Editing a nanobody against a ubiquitin-like domain-containing protein

The target was a ubiquitin-like domain-containing protein from Adineta steineri, possibly a single domain of it.

Target sequence: MIKVWFQRNQNIPTKTSINPDADIDDLKQKIFDTTDVEQYQTMYNGIILKPSAKIPQDTTDDMPIVFTKIDIVPPSGKPKKFN

Starting nanobody, numbered sequentially rather than by an antibody scheme: EVQLVESGGGVVQPGRSLRLSCAASGFTSDNGVDHWVRQAPGKGLEWIGNIYDPDDIYYNPSLKSLVTISRDDSTNTLYLQMNSLRAEDTAIYYCARVAFDPELGTILIYWGKGTLVTVSS

Predicted starting complex, target first:
């Protein structure tokens, strides 16, 4: 088991233990409800991590894995008419 | 200048297939996640899926059998293949890229202008 520091949006960082062979998807499944797991973007040290990426093993409370829920509302503008 | 431009929309008969393209330009990093999203008339946004790379492609479960997302990194072009189109697939289709901006220290979402697909007999 390895210690992993993570942060959801703007919340205070917290830690959990996970199998050292786990990937980012495994971590997401552990800490989120299954219905919105895909909505969270994962970032560590300025790099967006894909779900199959290896979990960084050097996380701290000052440098956690950050999960940010993605807002998918398009920018304001005139929608095109469908005719 | 950072830009996403969709193309390939138009009028198509039910049961046919259509491939949409999204050309990306002006990005200085290839570390990002590309999404397809659509909006039908009078409805909210519907997420279609995203792609990190060829090994990490994710779909809305209700659309998974009808769509395929791919990306050609050599041309910086994102694709959406849609099959067996139905009238309810009529929508404006948007591509979006989620990327980290190191100067701002935040994730930004870049949107295309949208391309209209009309499925009509």
């Amino acid at each position: 088991m390895i210690k992993v520091w993570f942060q959801r949006n703007q919340n205070i960082p917290t830690k959990t233990s996970i199998n050292p062979d786990a990937d980012i998807d495994d971590l997401k499944q552990k800490i989120f409800d299954t219905t919105d797991v895909e909505q969270y973007q994962t970032m560590y040290n300025g790099i967006i991590l894909k779900p199959s990426a290896k979990i960084p093993q050097d996380t701290t409370d000052d440098m956690p894995i950050v999960f940010t829920k993605i807002d998918i509302v398009p920018p304001s503008g005139k929608p095109k008419k469908f005719n | 200048e950072v830009q996403l431009v969709e193309s390939g929309g138009g009028v198509v008969q039910p049961g046919r297939s259509l491939r949409l393209s999204c050309a990306a330009s002006g990005f200085t990093s290839d570390n990002g996640v590309d999404h397809w999203v659509r909006q039908a008339p009078g409805k909210g946004l519907e997420w279609i899926g995203n792609i990190y790379d060829p090994d990490d492609i994710y779909y809305n479960p209700s659309l998974k059998s009808l769509v395929t997302i791919s990306r050609d990194d050599s041309t910086n072009t994102l694709y959406l293949q849609m099959n067996s189109l139905r009238a309810e697939d009529t929508a404006i289709y948007y591509c979006a890229r989620v990327a980290f901006d190191p100067e701002l220290g935040t994730i930004l979402i870049y949107w295309g202008k949208g391309t209209l697909v009309t499925v009509s007999s």

All structures and binding outcomes here were predicted by computer, and none came from an assay.

Candidate 1. Ile107 to Thr in the binder's CDR3 gave a likely poorer binder than the parent, the best design so far and at this point the starting nanobody. Isoleucine had rested against Gln41 and Met43 on a target strand. The edited binder could not be placed reliably, so the reason is an inference: smaller, more polar threonine probably covered this patch less well.

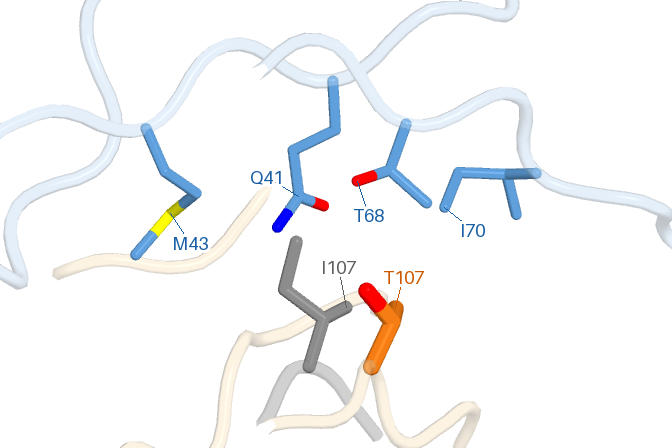
Binder Ile107 to Thr, with the old side chain gray, the new one orange, and target Gln41, Met43, Thr68 and Ile70 blue. In every panel, a dashed line is a polar contact in that particular model; a bond that most other predictions lack is treated as absent in the text.

Candidate 2. The modeled complex suggested that Asn31 to Ile, in CDR1, loosened binding relative to the parent. Asparagine had lain against target Ile48 and hydrogen-bonded to its backbone. An isoleucine side chain cannot form that bond, and this one found no lasting contact with the target.

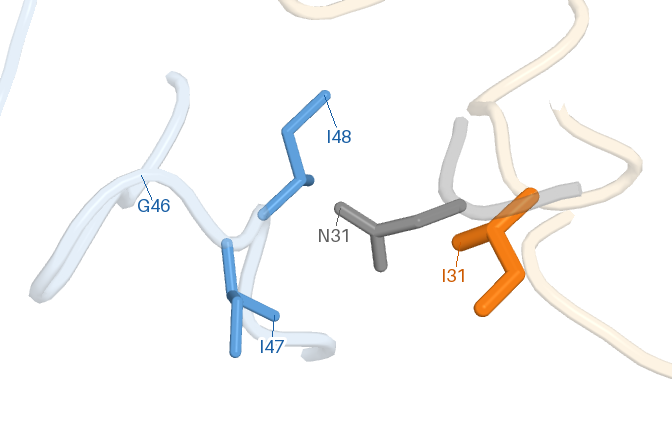
Binder Asn31 to Ile, with target Gly46, Ile47 and Ile48.

Candidate 3. Asp56 to Asn in CDR2, with Ala99 to Leu and Ile109 to Thr in CDR3, seemed to help predicted binding. Asn56 kept the aspartate's hydrogen bonds to target Ser52 and its contact with Lys50, and also reached Pro51. Binder residue 99 still only grazed target Ile48, and residue 109 still met target Ile70. Elsewhere, binder His35 gained contact with target Ile70, and binder Trp47 with target Glu38 and Gln39. No single edit could be credited, and all three passed into the new parent.

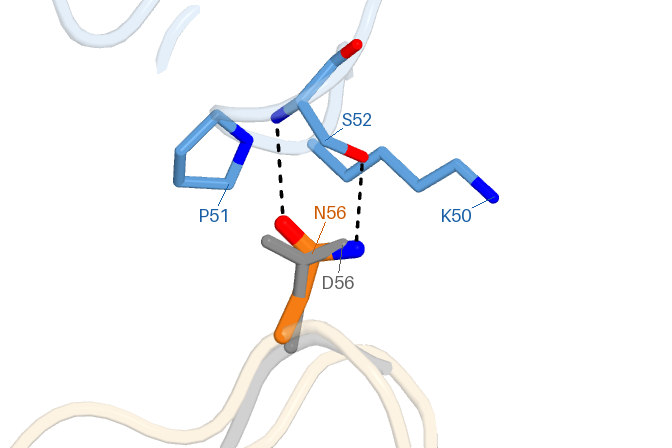
Binder Asp56 to Asn, with target Lys50, Pro51 and Ser52.

Candidate 4. When Val98 to Leu was introduced in CDR3, we saw looser predicted binding. Valine had touched both Gln41 and Ile70 of the target, whereas leucine kept only Gln41. The longer side chain probably fitted less well, and a new contact between binder Thr109 and target Phe82 did not compensate.

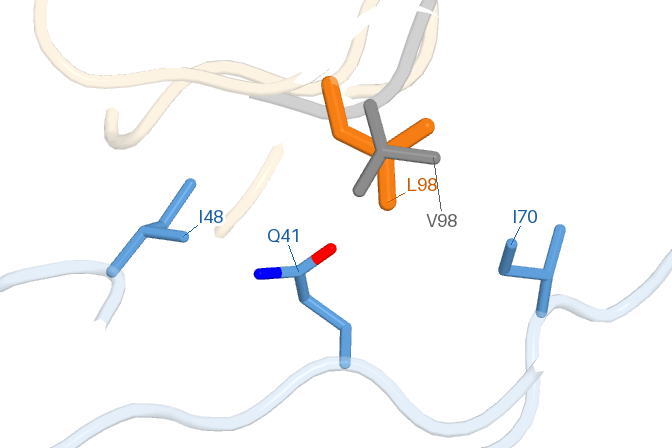
Binder Val98 to Leu, with target Gln41, Ile48 and Ile70.

Candidate 5. Asn31 to Trp in CDR1, Asn50 to Lys in CDR2 and Ala96 to Leu in CDR3 were together likely very detrimental to binding. In the parent, the two asparagines had hydrogen-bonded to the target backbone at Ile48 and Glu38, respectively, while the alanine brushed target Ile70. No dependable complex emerged afterward. Larger side chains may have disrupted those bonds, but the blame could not be divided.

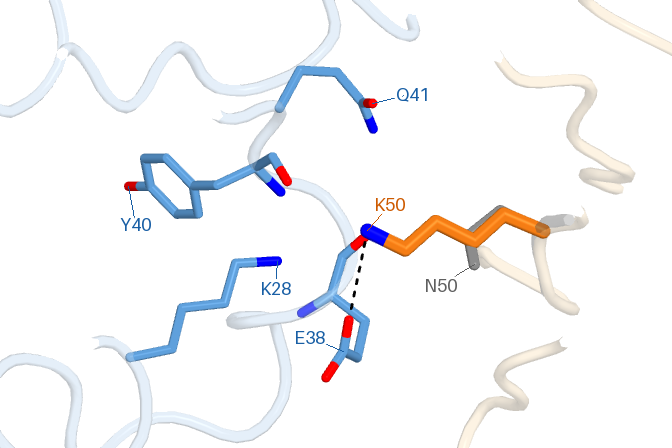
Binder Asn50 to Lys, with target Lys28, Glu38, Tyr40 and Gln41.

Candidate 6. Predicted affinity after Tyr110 to Ile, in CDR3, stood far below that of the parent. Tyrosine had made no stable target contact. Isoleucine reached target Pro79, and binder Tyr52 gained a hydrogen bond to target Gln41. However, binder Asn31 lost its hold on target Ile48, and binder Val98 lost target Ile70, suggesting that indirect losses outweighed the gains.

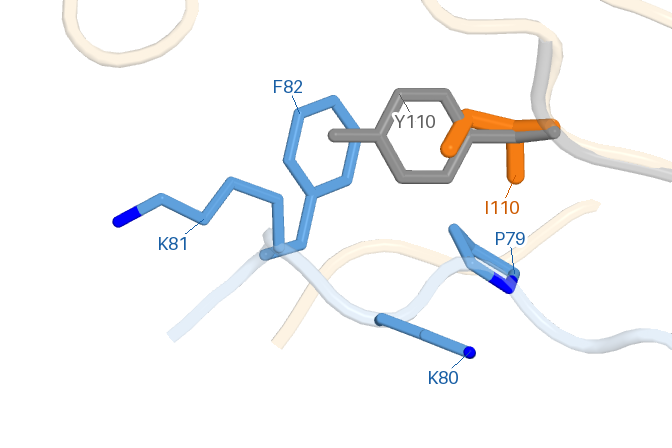
Binder Tyr110 to Ile, with target Pro79, Lys80, Lys81 and Phe82.

Candidate 7. Ile107 to Val in CDR3 gave a likely poorer binder than the parent. Here isoleucine had lightly touched target Gln41, Met43 and Thr68, while valine settled against Met43 alone. Valine is nonpolar but one carbon smaller, so this result and the earlier threonine suggested that reach mattered at this position.

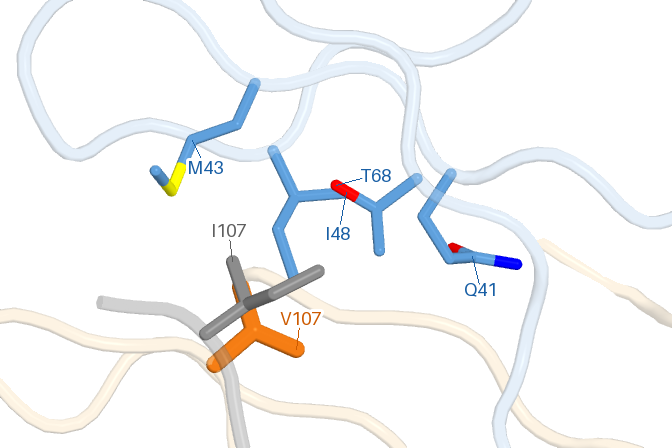
Binder Ile107 to Val, with target Gln41, Met43, Ile48 and Thr68.

Candidate 8. Modeling suggested that Asn56 to Val, in CDR2, greatly loosened binding. Asparagine had lain along target Lys50 and Pro51 and hydrogen-bonded to both the backbone and side chain of Ser52. The valine variant's position on the target was uncertain, plausibly because a hydrocarbon side chain cannot supply those bonds.

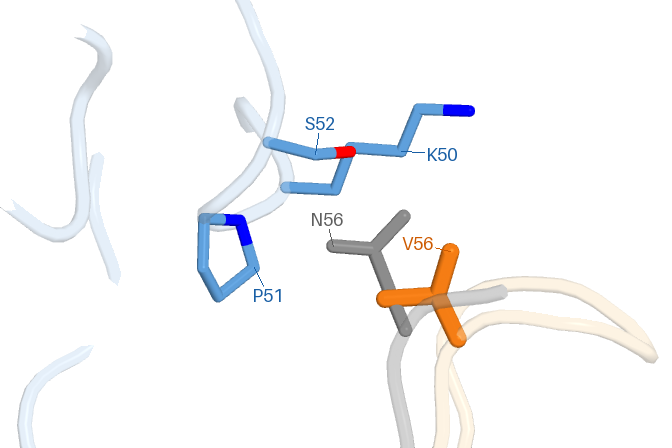
Binder Asn56 to Val, with target Lys50, Pro51 and Ser52.

Candidate 9. The Val98 to Ile edit in CDR3 seemed to hurt predicted binding. Isoleucine kept valine's contacts with target Gln41 and Ile70 and added Phe82, so the contacts did not explain the loss. As with leucine, the extra bulk may have been awkward to accommodate.

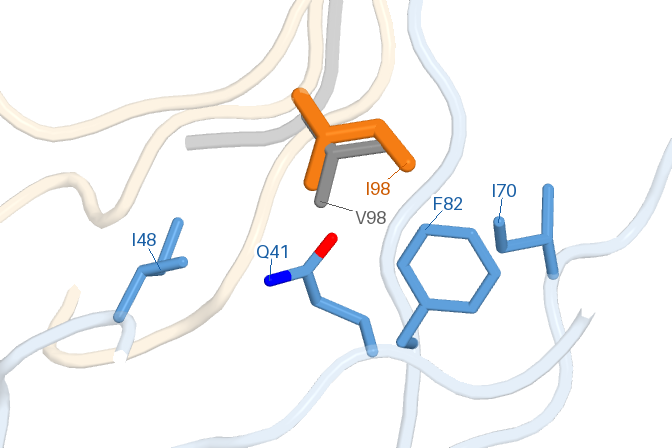
Binder Val98 to Ile, with target Gln41, Ile48, Ile70 and Phe82.

Candidate 10. When Gly32 to His was introduced in CDR1, we saw tighter predicted binding. Both residues merely skimmed target Ile48, leaving no clear explanation in the contacts. Replacing flexible glycine may have steadied the binder loop that carries Asn31. This candidate became the parent.

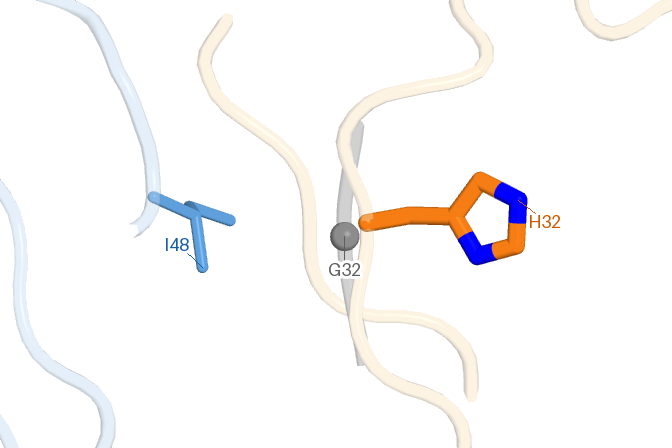
Binder Gly32 to His, with target Ile48.

Candidate 11. Leu104 to Ala, Ile107 to Pro and Leu108 to Glu, all in CDR3, were likely highly detrimental to binding. Residue 104 had no persistent target contact before or after, and proline still met target Met43. Glutamate lost leucine's faint contacts with the target's tail, Lys80 through Asn83, and the binder shifted on the target. Proline's constrained backbone or the new charge could have been responsible, but neither was tested alone.

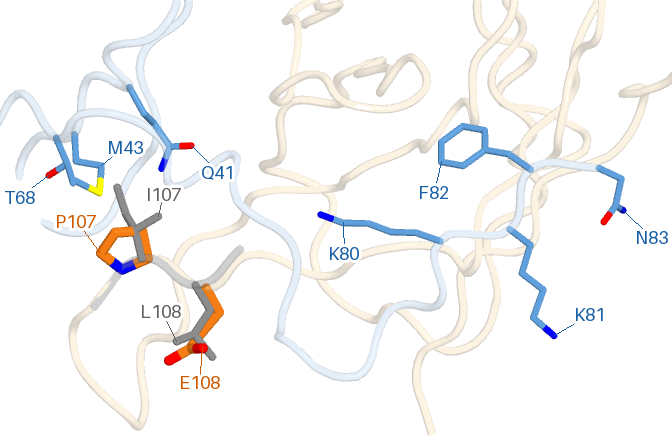
Binder Ile107 to Pro and Leu108 to Glu, with target Gln41, Met43, Thr68 and Lys80 through Asn83.

Candidate 12. Computed affinity after His32 to Tyr, in CDR1, stood about level with that of the parent. Tyrosine grazed target Ile48 just as histidine had, consistent with either ring serving the loop without a specific bond to the target. The parent kept His32.

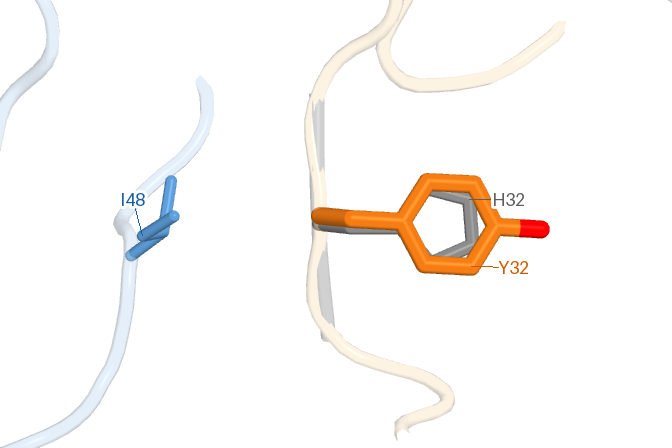
Binder His32 to Tyr, with target Ile48.

Candidate 13. Asp53 to Glu and Tyr58 to Arg in CDR2, with Val98 to Gln in CDR3, gave a likely much poorer binder. Glu53 preserved the salt bridge to target Lys50. Arg58 kept target Glu38 and Pro51 and added a salt bridge to Asp25, while Gln98 touched target Ile70 as well as Gln41. Binder Tyr52 gained a hydrogen bond to target Gln41, but binder His35 lost its own, and binder Asn50 lost its bond to the target Glu38 backbone. Disturbing this network may have cost more than the new contacts returned, though no one edit could be blamed.

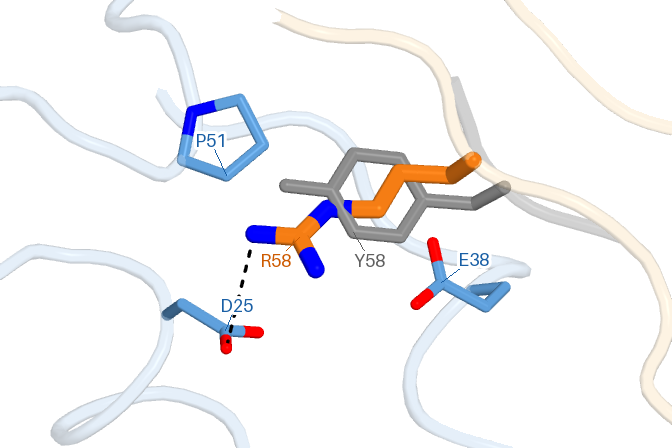
Binder Tyr58 to Arg, with target Asp25, Glu38 and Pro51.

Candidate 14. The modeled complex suggested that Tyr110 to Leu, in CDR3, left binding essentially unchanged. In this parent tyrosine leaned on target Pro79, and leucine gave up that contact at no evident cost. The earlier isoleucine result thus perhaps reflected branching close to the backbone more than loss of the ring, although the parents differed. Tyr110 stayed.

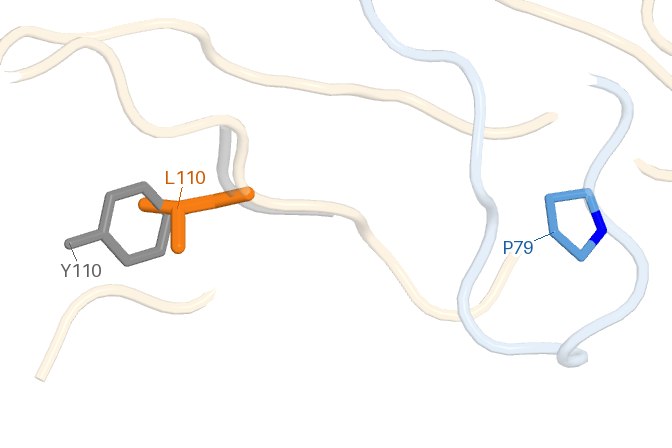
Binder Tyr110 to Leu, with target Pro79.

Candidate 15. Val33 to Gln in CDR1, with Thr106 to Leu and Ile107 to Glu in CDR3, seemed to hurt predicted binding severely. Val33 had sat against target Gln41 and Ile107 against target Met43, while Thr106 had no regular partner. The new complex could not be modeled with confidence. A charge beside nonpolar methionine was one plausible cause, but the other edits may have contributed.

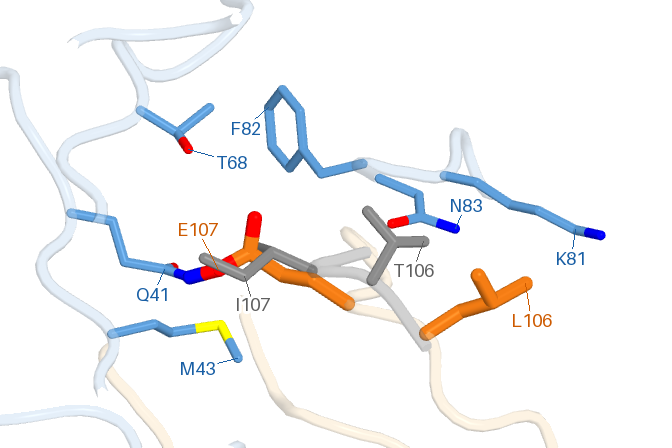
Binder Ile107 to Glu and Thr106 to Leu, with target Gln41, Met43, Thr68 and Lys81 through Asn83.

Candidate 16. When Tyr58 to Ser was introduced in CDR2, we saw tighter predicted binding. Tyrosine had rested on target Glu38 and Pro51. Serine let go of Pro51 but stayed against the helical Glu38 and formed a hydrogen bond to it. A hydroxyl on a short side chain apparently suited that glutamate better than one on a bulky ring. Ser58 was carried into the new parent.

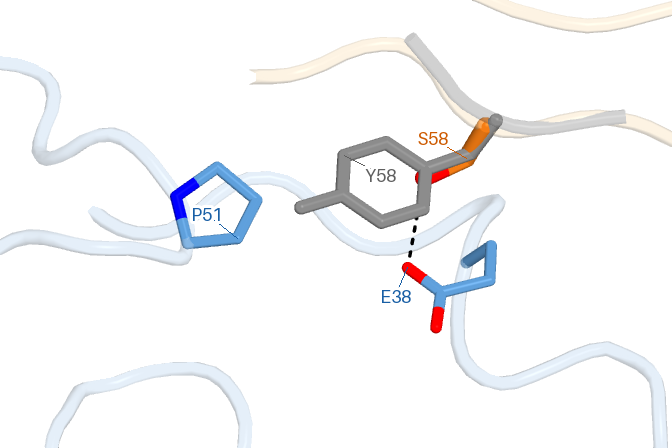
Binder Tyr58 to Ser, with target Glu38 and Pro51.

Candidate 17. Asn31 to Leu, in CDR1, was likely strongly detrimental to binding. Leucine lost the hydrogen bond to the backbone of target Ile48 and only brushed Ile47 and Ile48. Because leucine roughly matches asparagine in shape, the result pointed to a need for the polar group, even beside these nonpolar target residues.

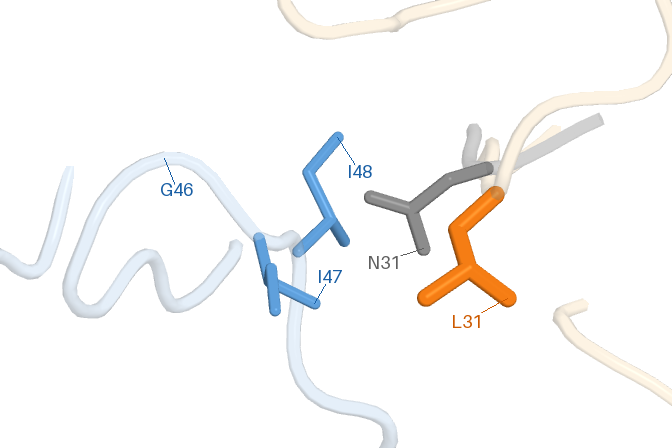
Binder Asn31 to Leu, with target Gly46, Ile47 and Ile48.

Candidate 18. Expected affinity after Asn31 to Asp stood below that of the parent. Aspartate retained both the contact with target Ile48 and a hydrogen bond to its backbone, so contacts alone did not account for the drop. Placing a negative charge against this nonpolar stretch may have carried a penalty that the neutral amide avoided.

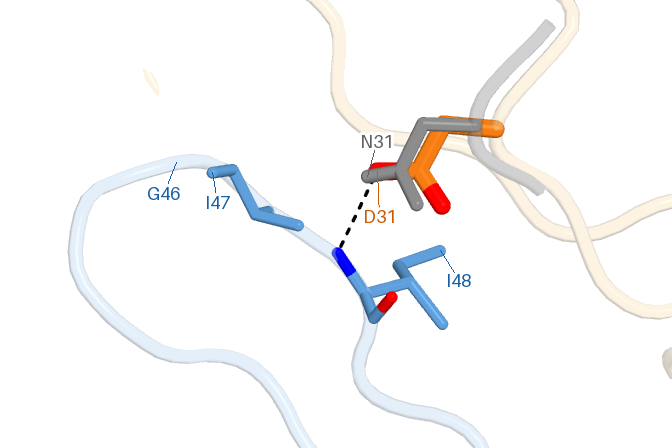
Binder Asn31 to Asp, with target Gly46, Ile47 and Ile48.

Candidate 19. Tyr52 to Gln in CDR2 gave a likely far poorer binder than the parent. Tyrosine had spread across Ile48, Lys50 and Pro51 in a target loop, and without it no trustworthy arrangement of the complex was found. Slender, flexible glutamine probably could not replace the ring's broad surface.

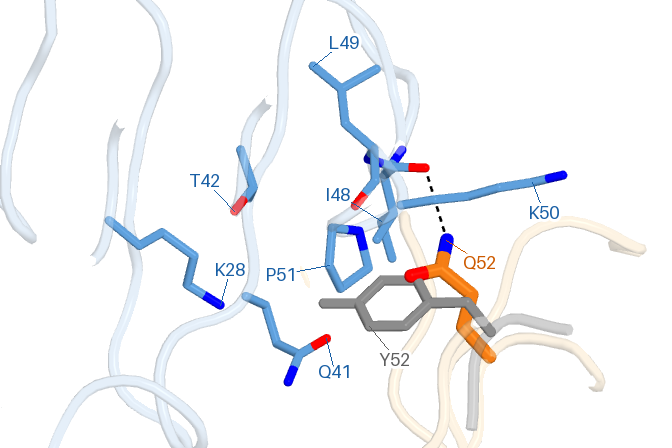
Binder Tyr52 to Gln, with target residues including Gln41, Ile48, Lys50 and Pro51.

The best design overall was candidate 16, which carried Gly32 to His, Asp56 to Asn, Tyr58 to Ser, Ala99 to Leu and Ile109 to Thr. It was predicted to bind far better than the starting nanobody, and its interface was modeled with confidence.

Final sequence: EVQLVESGGGVVQPGRSLRLSCAASGFTSDNHVDHWVRQAPGKGLEWIGNIYDPDNISYNPSLKSLVTISRDDSTNTLYLQMNSLRAEDTAIYYCARVLFDPELGTILTYWGKGTLVTVSS

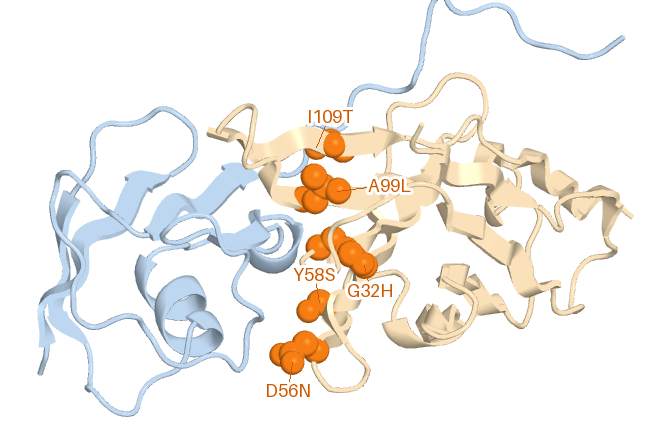
The final complex, with the target pale blue, the binder pale orange and the side chains that differ from the start as orange spheres.

Along the target loop from Ile48 to Ser52, the predictions favored a binder with neutral, hydrogen-bonding Asn31, aromatic Tyr52 and a hydrogen-bonding residue such as Asn56, alongside a salt bridge from Asp53 to target Lys50. At binder position 32, histidine was preferred to glycine, and tyrosine did about as well. Near target Glu38, they favored small, polar Ser58, in a design that also kept the hydrogen bonds from binder Asn50 to the Glu38 backbone and from binder His35 to target Gln41.

Against the target strand bearing Gln41 and Met43, the predictions favored closely sized nonpolar side chains: valine at binder position 98 and isoleucine at 107. Binder Phe100 also covered target Met43, and framework Leu45, Tyr94 and Trp111 met the target stretch from Ile70 to Pro75, though these were never varied. The predictions argued against nonpolar replacements at binder positions 31 and 56, a negative charge at 31, loss of the ring at 52, more bulk at 98, less at 107, and isoleucine at 110. They also disfavored edits that added contacts at the expense of established hydrogen bonds.